# Fitting a helical minibinder to a SnoaL-like protein

How can a pair of helices grip a β-sheet where greasy side chains lie among charged and polar ones? That is the problem posed by this site on a bacterial SnoaL-like domain-containing protein. Every structure and outcome here comes from computing and comparing predicted complexes, not from measurement.

Target sequence: MTALTNQISTLLIESFYGRVCDHSDRDMAEKIISPSVEFYATGSEVPVGFDDFFNYVSMFQKSLEFKHVIREHLVVDQTALIYWLVEGCHKKELLGFAPTNKDIAYSGMTLFYFDDQNLITKAITVFDEKNFLAQLRNSPEQA

Starting binder: MSRRSRSRIARLQRLIEKLLVILAQLWILDILGDEVGSSSAEYRRYLEEQKREVEREIREILREP

This is the structural model for those sequences.
Amino acid sequence: MTALTNQISTLLIESFYGRVCDHSDRDMAEKIISPSVEFYATGSEVPVGFDDFFNYVSMFQKSLEFKHVIREHLVVDQTALIYWLVEGCHKKELLGFAPTNKDIAYSGMTLFYFDDQNLITKAITVFDEKNFLAQLRNSPEQA
Amino acid sequence: MSRRSRSRIARLQRLIEKLLVILAQLWILDILGDEVGSSSAEYRRYLEEQKREVEREIREILREP
């Protein structure tokens, strides 16, 4: 049994954002995420699983070429709470919105749960959805 | 998933949303801190107190059986 330390959490979270999310790295995803994982998006109490999550985040990466920056990292027992910022550029259609070719930025938080083997087994994300969607619209800068 | 588990998720989502707002405001103060003077120090202290309270509430939920 290996408890989640700040050091272990840092490695896992950097791999999650820097590899899985920012580079669509499925091999890394399979190494750090439980196959039975439950991902809860903003406002949803119904989780999605591994493949739905991976396809979702990869769709965003393809369109935004985003990169995550970790701003706050709090470890509590077998959980980690992360405050993150995304920076990217809206280069391809996303969620029905034509590309604006403008820089895009938004922030959010994710609470990660890790199992006894330190695989991500649950994650709850809340992010600034209204600001994000406003940046995707065809109407430029009044957003 | 049980109703109890969904209630816990919803409670955590609400607390995390509050915390996101607090952290975003603290980050803005960090960017602007030198320019706003002593009243921002009082507001920062208030936000840090609110942050600690929300974090405490999150920890309490995480420890529930």

Each mutant is made from the current lead, the best design so far, and compared with it.

## 1. L62F

Problem: Binder Leu62, in helix 2, rests on target Val76 and Tyr113. Is L62F deleterious to binding?

Solution: Yes, it is predicted to be severely deleterious. The mutant cannot be placed reliably, so its contacts are unknown. The rigid ring may fit poorly where leucine sat.

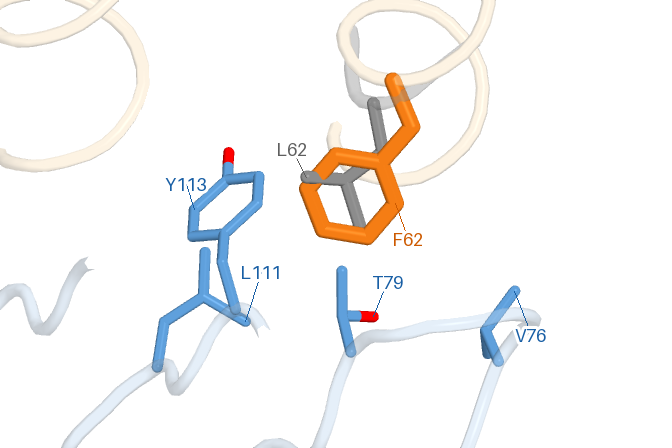
L62F near target Val76, Thr79, Leu111 and Tyr113, with the old side chain gray, the new one orange and target residues blue. Dashes in these pictures mark polar contacts in a single prediction; the discussion ignores those that don't recur across predictions.

## 2. R59K

Problem: Binder Arg59, in helix 2, touches target Val76. Could R59K boost binding?

Solution: Yes, predicted binding improves, and this mutant becomes the current lead. Lys59 still touches Val76, while binder Lys51 and Arg63 gain salt bridges to target Glu72 and Asp77, respectively. The slimmer lysine may let the helix settle against these acids.

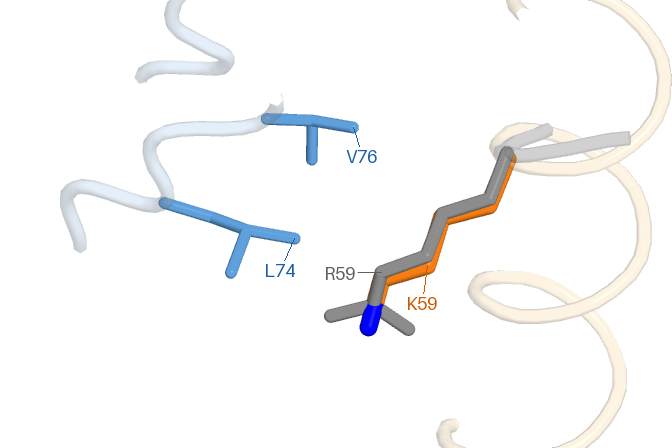
R59K beside target Leu74 and Val76.

## 3. E55P

Problem: Binder Glu55, in helix 2, lies against target Leu74. Is E55P likely to hurt the interaction?

Solution: Yes, it is expected to hurt badly, and no reliable bound arrangement emerges. Proline lacks the backbone NH needed for helical hydrogen bonding and probably distorts the helix.

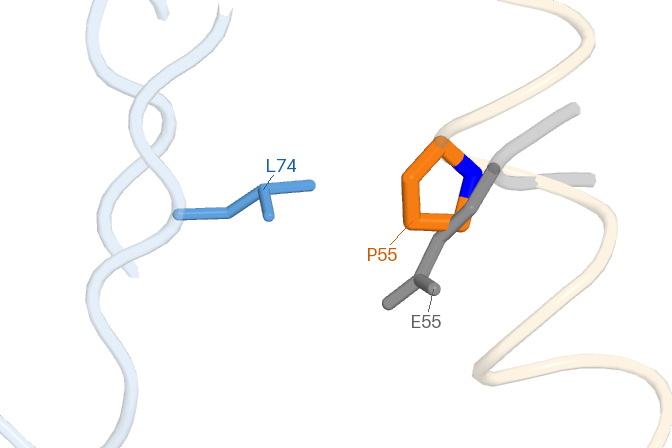
E55P, laid onto the earlier design's pose, near target Leu74.

## 4. I16M and K18E

Problem: In binder helix 1, Ile16 contacts target Leu81, Met109, Leu111 and Val126, while Lys18 has no lasting partner. Claim: I16M with K18E binds better than the current lead. Agree or disagree?

Solution: Agree, modelled binding is better, and both swaps carry forward. Met16 keeps those contacts and adds target Thr110 and Ile124; Glu18 stays unengaged. Binder Lys59 gains target Leu74, while binder Leu12 loses Ile124. Flexible methionine plausibly fits the sheet better, but neither swap is tested alone.

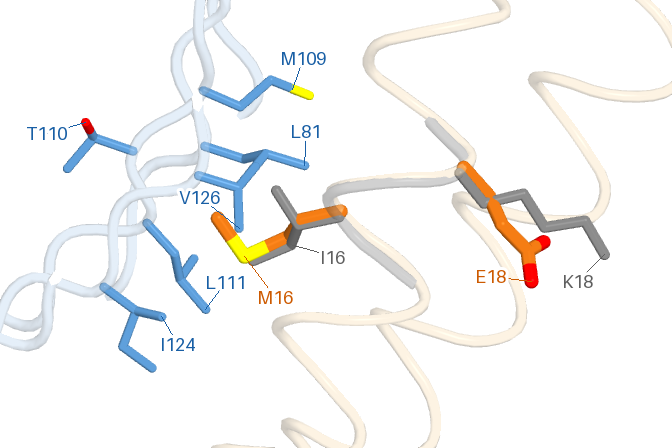
I16M and K18E with target Leu81, Met109, Thr110, Leu111, Ile124 and Val126.

## 5. S7Y and L20D

Problem: In binder helix 1, Ser7 grazes target Glu45, and Leu20 nestles among target Tyr83, Ser107, Gly108, Met109, Val126 and Phe127. What do S7Y and L20D together do to engagement?

Solution: Predicted engagement is far weaker. Asp20 hydrogen-bonds to Ser107 but otherwise keeps only Met109, and Tyr7 finds no steady partner. Binder Arg6 meets Glu45, while binder Arg63 loses its salt bridge. Burying a charge in a greasy patch is the likeliest cause, though the swaps are not separated.

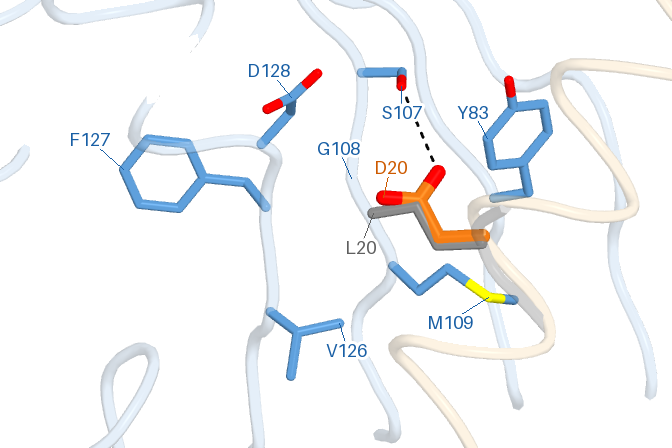
L20D among target Tyr83, Ser107, Met109, Val126 and Phe127.

## 6. E17S and W27R

Problem: In binder helix 1, Glu17 touches target Val126, and Trp27 leans on target Arg71 and Leu85. Is E17S with W27R deleterious?

Solution: No, the pair is computed to be neutral, and the current lead stays. Ser17 only brushes Val126, and Arg27 keeps Leu85 while bringing positive charge near Arg71. The diminished contacts may contribute little.

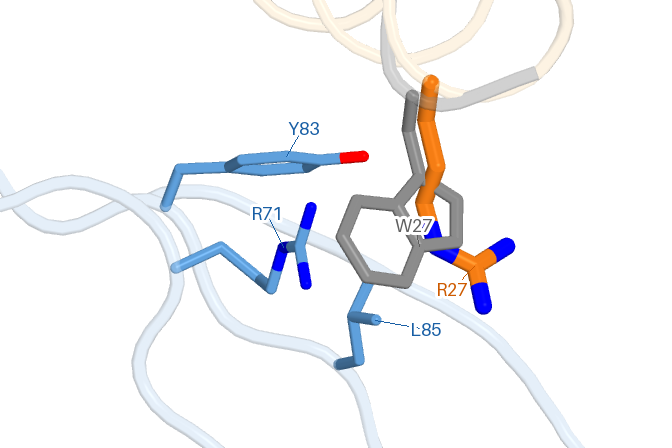
W27R near target Arg71, Tyr83 and Leu85.

## 7. S5Y

Problem: Binder Ser5, early in helix 1, scarcely reaches target Lys122. Could S5Y strengthen binding?

Solution: No, predicted binding stays level. Tyr5 makes no lasting contact, so it probably lies outside the interface. Binder Ser7 gains a hydrogen bond to target Glu45, while binder Met1 leaves target Tyr40.

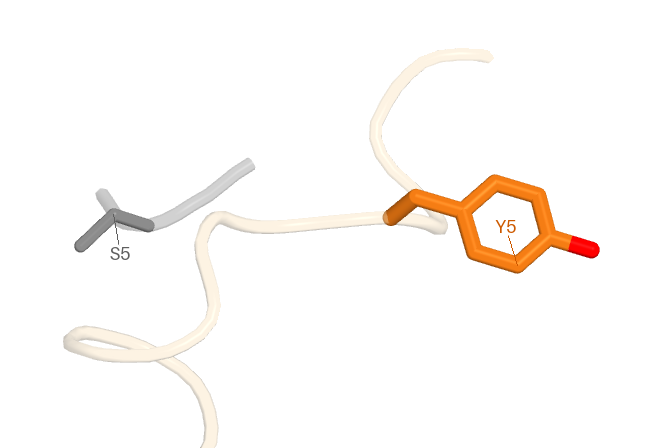
S5Y, with the old binder laid onto the new pose and no target residue close enough to draw.

## 8. K59W

Problem: Binder Lys59 lies across target Leu74 and Val76. Could you say whether K59W is likely to hurt?

Solution: Yes, the modelled interaction suffers greatly. Trp59 touches the same residues, but binder Met16, Glu55 and Arg63 lose target Leu81, Leu74 and Asp77, respectively. The bulky ring may prop the binder away from the sheet.

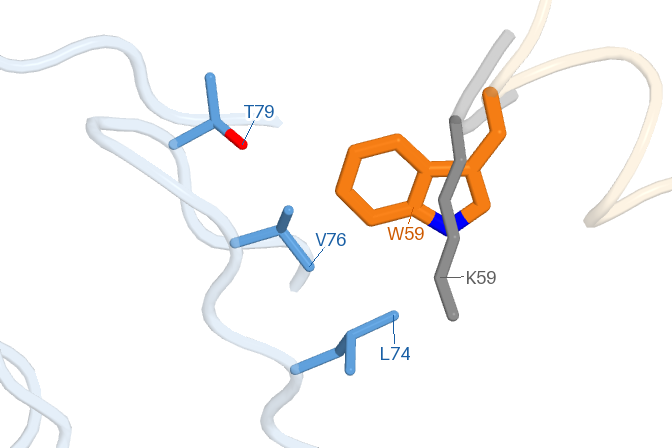
K59W beside target Leu74, Val76 and Thr79.

## 9. E17D and L62F

Problem: Binder Glu17 touches target Val126, and binder Leu62 now contacts target Val76, Leu111 and Tyr113. Claim: E17D with L62F improves on the current lead. Agree or disagree?

Solution: Disagree; predicted binding is far worse. Both positions keep their partners, and Phe62 adds target Thr79, so the contacts do not explain the loss. Phenylalanine is the main suspect given mutant 1, although E17D may contribute.

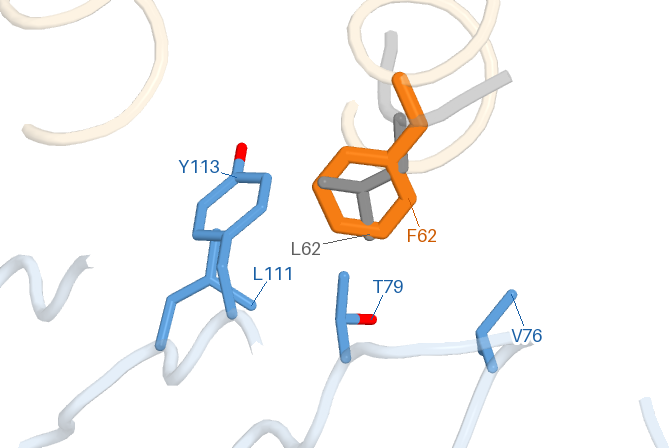
L62F among target Val76, Thr79, Leu111 and Tyr113.

## 10. L19Y

Problem: Binder Leu19, in helix 1, meets target Met109. What consequence would you predict for L19Y?

Solution: Engagement is expected to stay about the same. Tyr19 keeps Met109 and adds target Leu81, while binder Lys59 loses target Leu74. There seems to be room for a ring, with no net benefit.

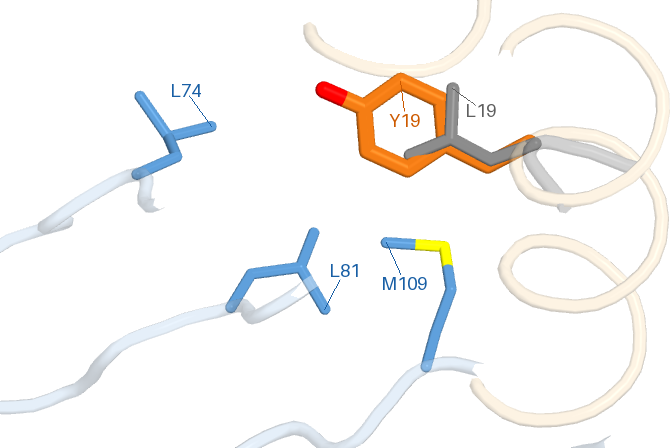
L19Y near target Leu74, Leu81 and Met109.

## 11. W27G

Problem: Binder Trp27 rests against target Arg71 and Leu85. Is W27G, which removes the side chain, deleterious?

Solution: No, it is predicted to be neutral. Gly27 loses both contacts, suggesting that the large ring supplies little of the grip.

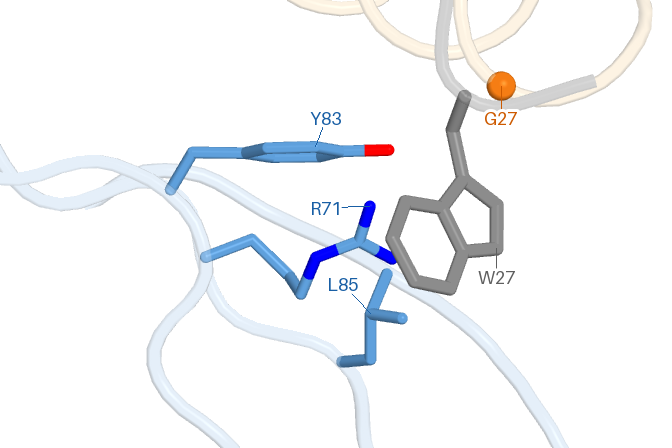
W27G near target Arg71, Tyr83 and Leu85.

## 12. W27R

Problem: The current lead still has Trp27 against target Arg71 and Leu85. Could W27R alone boost binding?

Solution: No, computed binding stays level. Arg27 touches Leu85 and sits near the similarly charged Arg71. Water may soften that repulsion at the edge of the site.

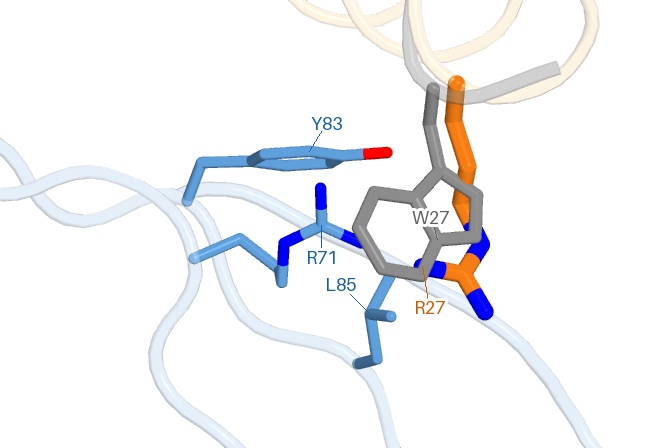
W27R beside target Arg71, Tyr83 and Leu85.

## 13. L12M

Problem: Binder Leu12, in helix 1, contacts target Leu111. Would L12M hurt the interaction?

Solution: No, the predicted interaction is about the same. Met12 adds target Ile124, and binder Arg6 reaches target Glu45, but binder Lys59 and Leu62 lose target Leu74 and Leu111, respectively. Gains and losses may cancel.

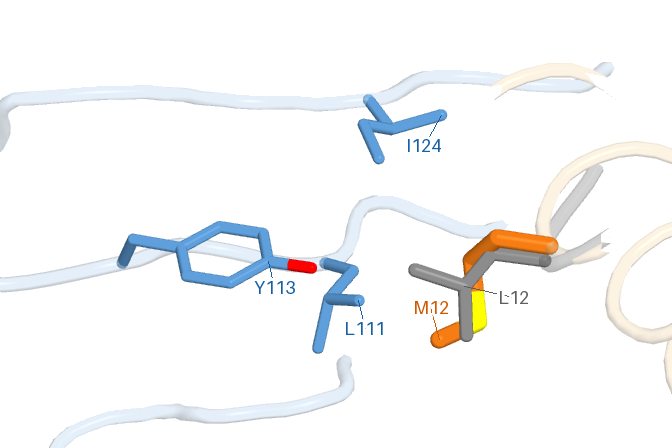
L12M near target Leu111, Tyr113 and Ile124.

## 14. A24D

Problem: Binder Ala24, in helix 1, just brushes target Tyr83. Claim: A24D makes a better binder. Agree or disagree?

Solution: Agree, it is predicted to bind better and becomes the current lead. Asp24 forms a salt bridge with target Arg71 and hydrogen bonds with target Tyr83 and Ser107. The backbone of binder Leu23 also bonds to Tyr83. These polar partnerships apparently outweigh repulsion from nearby target Asp128.

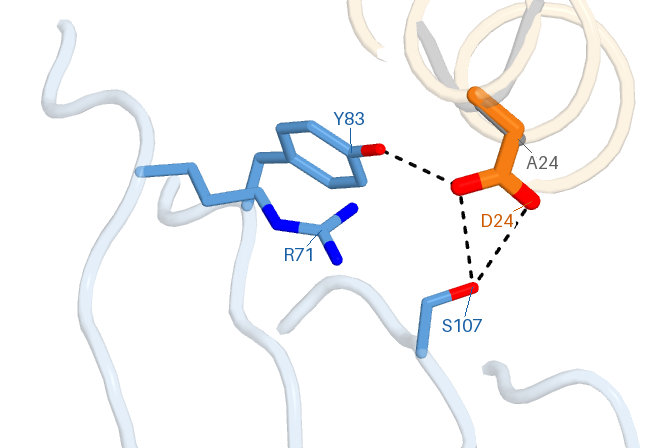
A24D among target Arg71, Tyr83 and Ser107.

## 15. I9T and W27R

Problem: In binder helix 1, Ile9 contacts target Tyr40, Glu45 and Ile124, and Trp27 now touches only target Arg71. How does I9T with W27R affect engagement?

Solution: Modelled engagement is weaker. Thr9 loses Glu45, while Arg27 touches Arg71 and target Leu85 and hydrogen-bonds to target Tyr83. Binder Leu23 gains target Glu72. Arg27 might disturb the polar network around binder Asp24, but the contacts do not settle the cause.

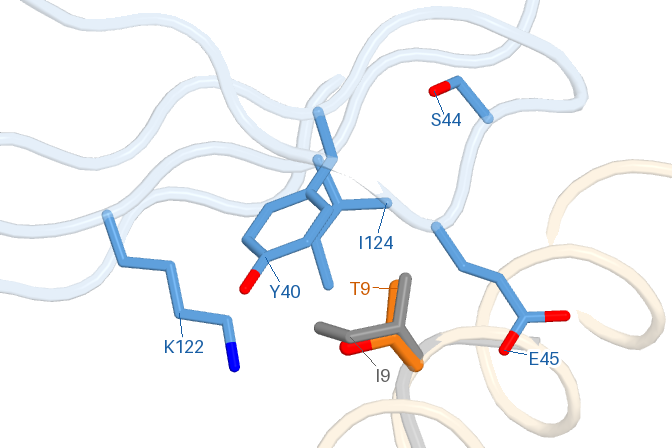
I9T near target Tyr40, Ser44, Glu45, Lys122 and Ile124.

## 16. I9T

Problem: Binder Ile9 still sits against target Tyr40, Glu45 and Ile124. Is I9T alone deleterious?

Solution: No, the predicted effect is neutral. Thr9 loses Glu45 but gains a hydrogen bond to target Lys122, which may compensate. The previous loss therefore probably reflects W27R in the presence of Asp24, or the two swaps combined.

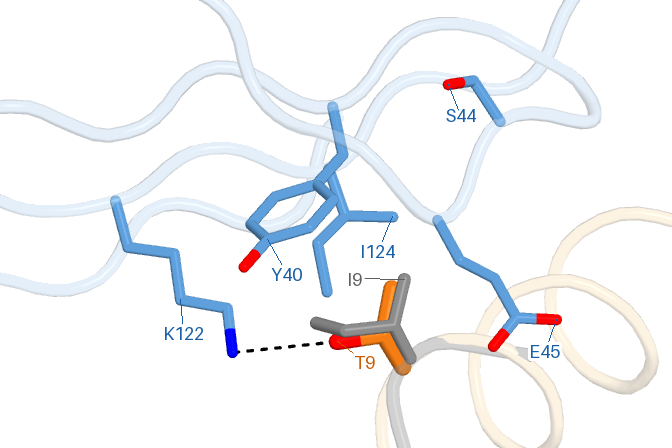
I9T beside target Tyr40, Ser44, Glu45, Lys122 and Ile124.

## What does this target want from a binder?

The best design carries I16M, K18E, A24D and R59K. It is predicted to bind far better than the starting binder, with a confidently modelled interface.

Final binder: MSRRSRSRIARLQRLMEELLVILDQLWILDILGDEVGSSSAEYRRYLEEQKREVEREIKEILREP

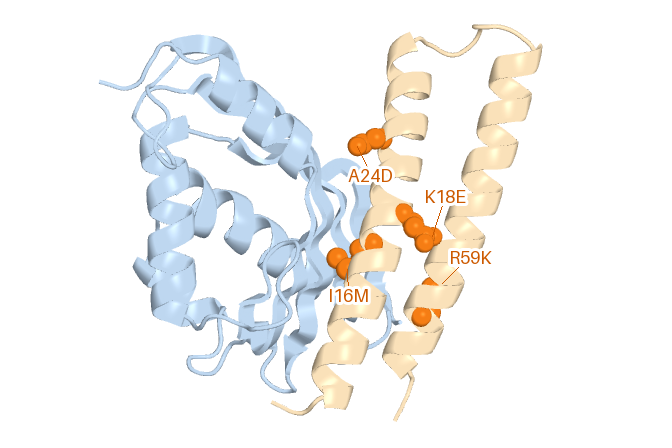
The whole final complex, with the target pale blue, the binder pale orange and side chains that differ from the start as orange spheres.

The predictions favor a nonpolar stripe on binder helix 1, centered on Met16 and Leu20, over target Met109, Leu111 and their neighbors. Polar side chains flank it: binder Gln13, never varied, bonds to the backbone of target Ala41 and Ser44, and binder Asp24 pairs with target Arg71, Tyr83 and Ser107.

On binder helix 2, they favor slender Lys59 and aliphatic Leu62 against target Val76, with binder Lys51 and Arg63 bridging to target Glu72 and Asp77. Binder positions 5, 9, 12, 19 and 27 tolerate the single swaps tried, without predicted gain.

The predictions argue against proline at binder position 55 and bulky rings at 59 or 62. Less certainly, they also disfavor a charge at 20 and arginine at 27 once Asp24 is present.